# Side-chain swaps in a minibinder against a DUF6876 protein

The target was a bacterial DUF6876 domain-containing protein.

Target sequence: MNDKVREITEGLQHFNGTEIFYQIPLTRTRFTDGLKYLANVAGCFWLIKDVSVIAKSLMDKSYFIAIDFKRLAEKEKTELECEAIITYSDGNDNIFESHRYSFTDFPLDKLRLYFVDNTLMLPSEY

Starting binder sequence: RRRITPDMLGMSAEELIAIMEEQGMSPSFDQLMDRIYSPEEEAEKERLTRELFERYGRDTGLNYEDFILAVLLSLYLYIAKNGYGRRR

All structures and outcomes described here were predicted computationally, and none was tested by experiment.

## The binder's helices and N-terminal loop

The first variant, E42K in binder helix 3, was predicted to bind far more weakly than the starting sequence. E42 had only grazed target P25, yet with lysine the binder could not be placed reliably. So slight a contact did not explain the effect of reversing the charge.

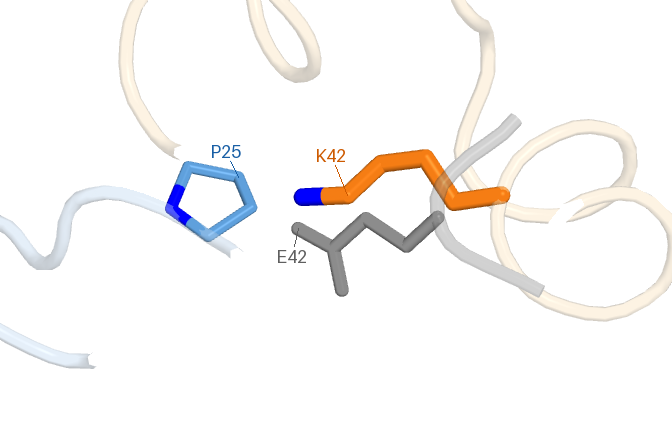
E42K beside target P25, overlaid on the parent's pose, with the old side chain gray, the new one orange and target residues blue. Only one of the repeated predictions is pictured each time, with dashes for its possible hydrogen bonds; the description keeps to bonds found in a majority of the models.

L72Y, in helix 4, sent computed binding sharply down. The leucine had rested against target V53, and the variant had no dependable binding mode. A larger ring bearing a hydroxyl probably fitted this aliphatic contact poorly.

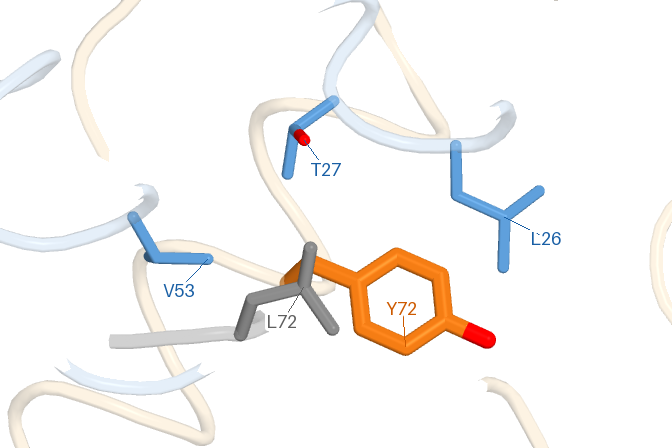
L72Y with target L26, T27 and V53.

In the N-terminal loop, R3E made a much poorer predicted binder. R3 had hydrogen-bonded to target S57 and D60, lain against S57 and L58, and formed a salt bridge with E97. Glutamate would put like charges together in place of that bridge, a plausible reason why no credible complex emerged.

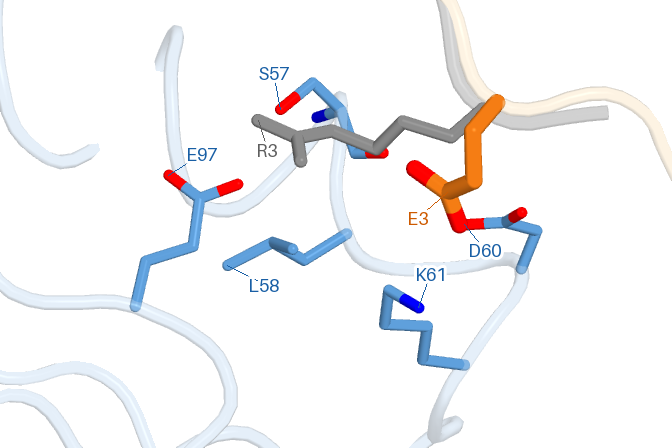
R3E overlaid on the parent's pose, near target S57, L58, D60 and E97.

A variant combining E42D in helix 3 with I68P, L69A and L77V in helix 4 was far inferior by the score. On the target, the three original helix 4 residues had covered L26, V53, S57 and H99. Proline can disrupt a helix and shorter side chains bury less surface, but the variant's placement was uncertain and no swap could be singled out.

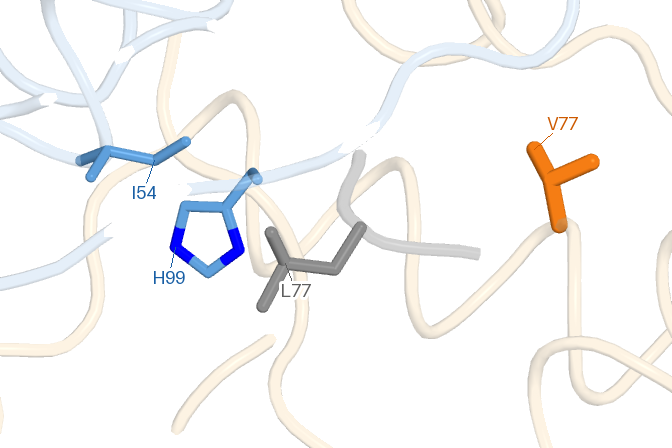
L77V overlaid on the parent's pose, with target I54 and H99.

## The C-terminal loop and the central face

With R86H, in the C-terminal loop, computed binding rose greatly, and this variant became the parent sequence. Arginine had lain against target W46, whereas histidine met target F103. The binder also shifted, bringing its F29 onto target K49, D50 and V53. The gain may have owed as much to this repositioning as to the meeting of two rings.

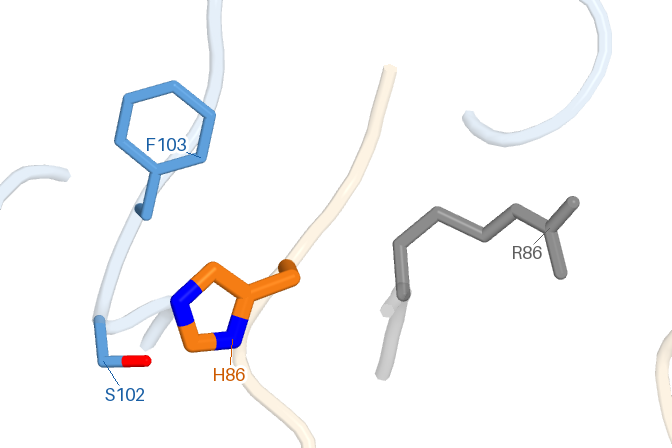
R86H with target S102 and F103, the previous binder overlaid on the new pose.

Y76T, in helix 4, left predicted binding about the same and was not retained. Threonine kept the contacts with target D50 and I54 but gave up H99 and a hydrogen bond to Y101. As the binder moved, its D34, Y37 and L72 reached target F45, P25 and L26, respectively, perhaps offsetting those losses.

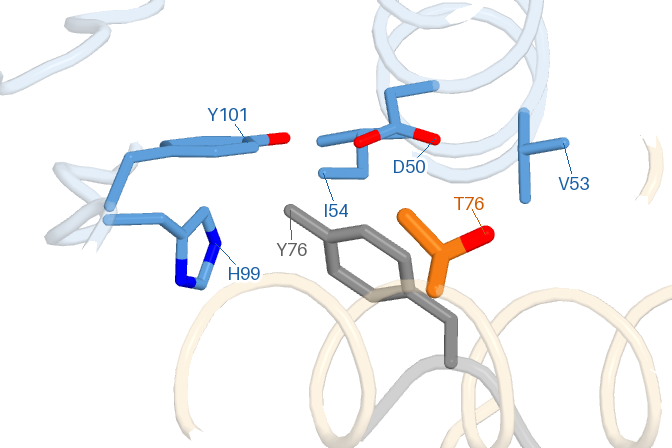
Y76T among target D50, I54, H99 and Y101.

The swap M33N, in the loop after helix 2, was expected to hurt badly. Methionine had spanned target I24, T27, K49 and V53, while asparagine only brushed F45. The binder shifted and its F29 left target K49, D50 and V53. A short polar amide apparently could not replace the long, flexible nonpolar chain.

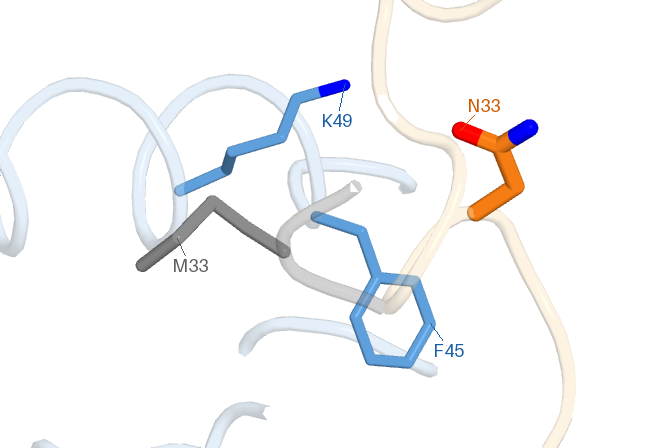
M33N with target F45 and K49, the previous binder overlaid on the new pose.

I68K, in helix 4, was predicted to bind much more weakly. Isoleucine had made a hydrophobic contact with target L26, and the lysine variant found no reliable position. The cost of holding a charge against a leucine was a likely cause.

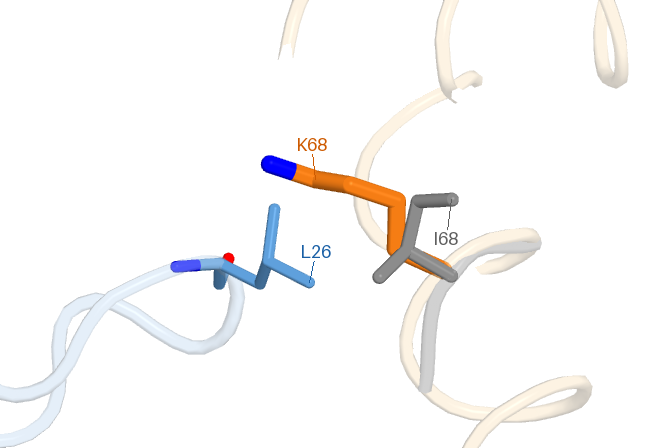
I68K overlaid on the parent's pose, beside target L26.

## The middle and terminal loops

I36E, in the loop preceding helix 3, gave a far poorer predicted binder. Isoleucine had made no stable contact, whereas glutamate lay against target K36 and F45 and formed a salt bridge with the lysine. However, the binder shifted and its F29 lost target K49, D50 and V53. In this background the rearrangement seemingly cost more than the new charge pair supplied.

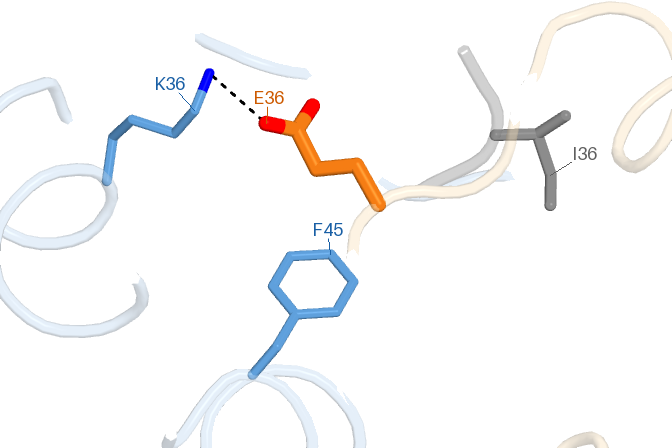
I36E with target K36 and F45, the previous binder overlaid on the new pose.

With R3F, computed binding fell steeply, and the complex could not be modelled with confidence. Phenylalanine might still cover target L58, but its ring could supply neither the hydrogen bonds to S57 nor the salt bridge with E97. Together with R3E, this suggested that the site depended on arginine's charge and hydrogen-bond donors.

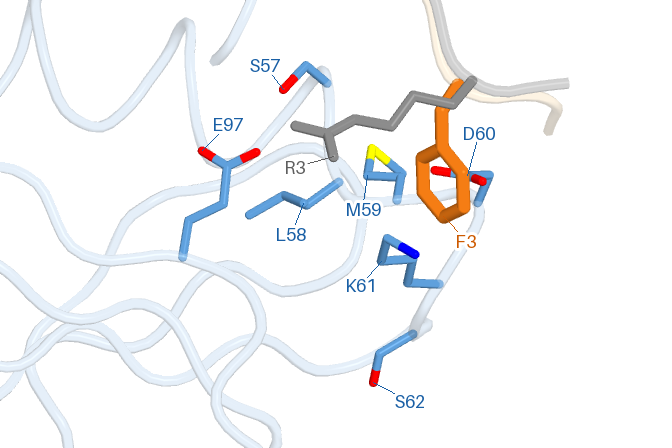
R3F overlaid on the parent's pose, near target S57, L58, D60 and E97.

The combination of R1E, L77H, G85D and R87V was far inferior by the score and had no trustworthy pose. Binder R1 had hydrogen-bonded to the backbone of target D60, while L77 and G85 had made only marginal contacts. Binder R87 had leaned on target W46 and Y101, paired with D50, and bonded through its backbone to F103, T104 and D105. Losing that arginine may have mattered most, although it was never changed alone.

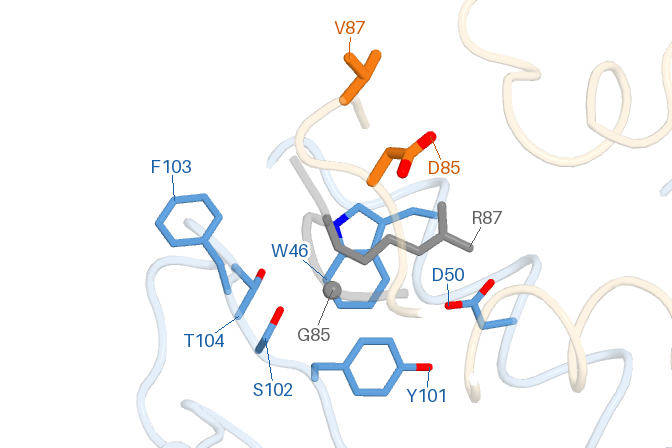
R87V and G85D overlaid on the parent's pose, with target W46, D50, Y101 and F103.

Together, R2G, R3P, E42D and R87Q were predicted to weaken binding greatly. Binder R2 and E42 had scarcely reached the target, but R3 and R87 had formed salt bridges with target E97 and D50. Removing an anchor from each end of the chain could explain the lack of a settled pose, though the four effects could not be separated.

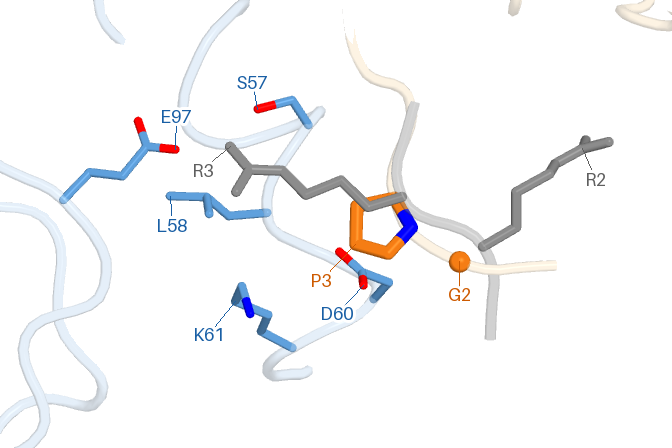
R3P and R2G overlaid on the parent's pose, near target S57, D60 and E97.

## Helix 4 and the middle loop

The variant carrying S28A, I36E, Y76T and A80I was predicted to bind more tightly and became the parent sequence. Position 28, in helix 2, made no lasting contact before or after. Binder E36 paired with target K36, T76 lay against target D50 and I54, and I80 reached target Y101, where alanine had held no steady contact. In the shifted pose, binder D34 gained a hydrogen bond to the backbone of target F45, while binder F29 lost target K49, D50 and V53.

Alone, I36E had been strongly unfavorable and Y76T neutral, so the effect of a swap evidently depended on its companions. The added nonpolar contact at position 80 may have supported the new pose, but no variant isolated it.

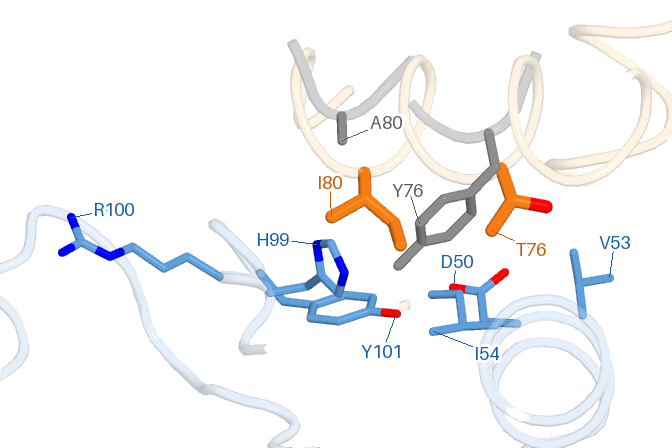
Y76T and A80I with target D50, I54, H99 and Y101.

I80Y lowered computed binding. Tyrosine kept the contact with target Y101 and added a hydrogen bond to D50, but binder L77 came away from target I54. The bulky ring may have disturbed neighboring packing by more than the new bond could repay.

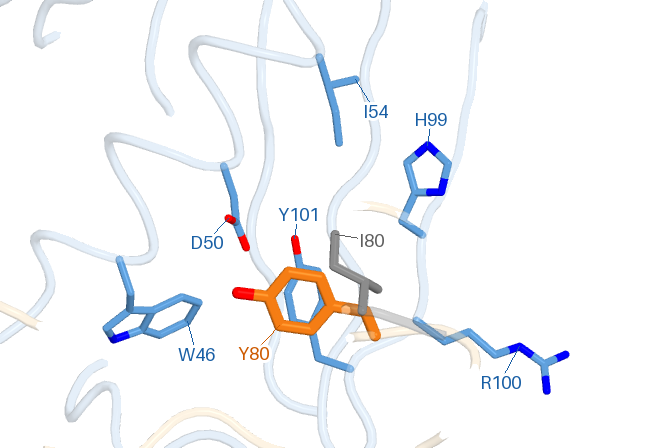
I80Y among target D50, I54, H99 and Y101.

A variant with M11I, T76V, L77I and H86R was about level with the parent sequence by the score and was set aside. Loop position 11 made no stable contact either way. Binder V76 added target V53, I77 lost target I54, I80 gained target H99, and R86 returned to target W46. Either gains and losses cancelled, or histidine at position 86, by then only skimming target F103, mattered less in this pose.

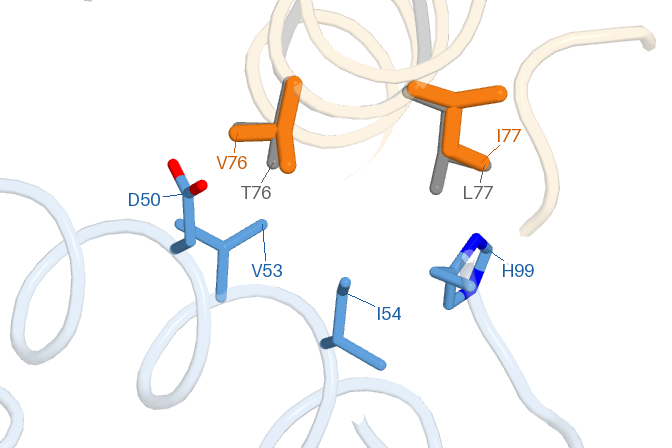
T76V and L77I with target D50, V53, I54 and H99.

D34A, E36D, E46A and L77M together made a poorer predicted binder. Alanine at position 34 lost the hydrogen bonds to the backbone of target F45 and W46. The shorter D36 no longer paired with target K36, A46 in helix 3 gave up a salt bridge with target R28, and M77 kept target H99 but not I54. The pose also moved, and any of these changes could have contributed.

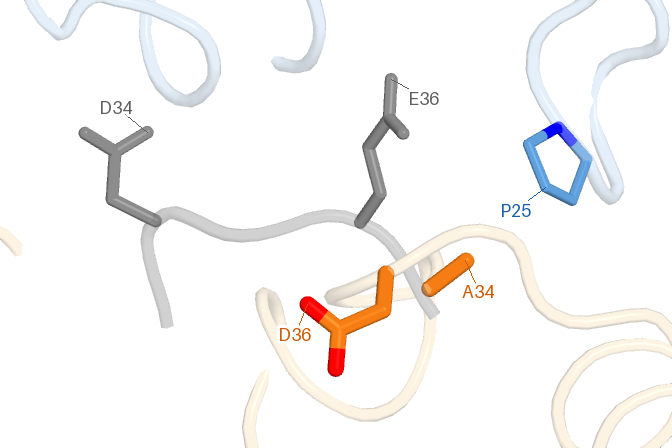
D34A and E36D with target P25, the previous binder overlaid on the new pose.

## The interface as a whole

The best design carried S28A, I36E, Y76T, A80I and R86H. Its interface was modelled with confidence, and it was predicted to bind far more tightly than the starting sequence.

Final binder sequence: RRRITPDMLGMSAEELIAIMEEQGMSPAFDQLMDREYSPEEEAEKERLTRELFERYGRDTGLNYEDFILAVLLSLTLYIIKNGYGHRR

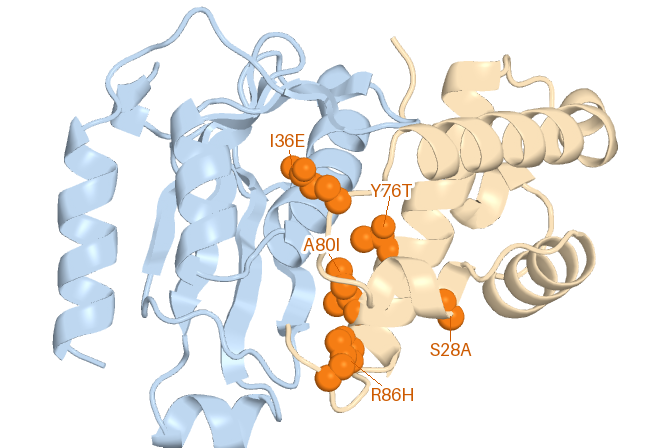
The final complex, with the target pale blue, the binder pale orange and side chains that differ from the start as orange spheres.

The predictions favored a largely aliphatic face on binder helix 4, with I68 and L72 against target L26, L72 and L73 against V53, L77 against I54 and H99, and I80 against Y101. Position 76, over target D50 and I54, was more permissive: threonine matched tyrosine, and valine was tolerated alongside other swaps.

Around this face, the favored designs placed complementary polar groups. The best-supported case was arginine at binder position 3, facing target S57 and E97. Acidic residues at 34, 36 and 46 met the target's F45 and W46 backbone, K36 and R28, respectively, although their support came only from combined swaps, and glutamate at 36 was unfavorable when introduced alone. Histidine at 86 was expected to help in the starting background, with a less certain role afterwards.

The predictions disfavored glutamate or phenylalanine at binder position 3, asparagine in place of M33, lysine at 42 or 68, tyrosine at 72 or 80, and both combinations that removed R87. They also argued against judging a swap by a new hydrogen bond or salt bridge without checking what packing was lost elsewhere.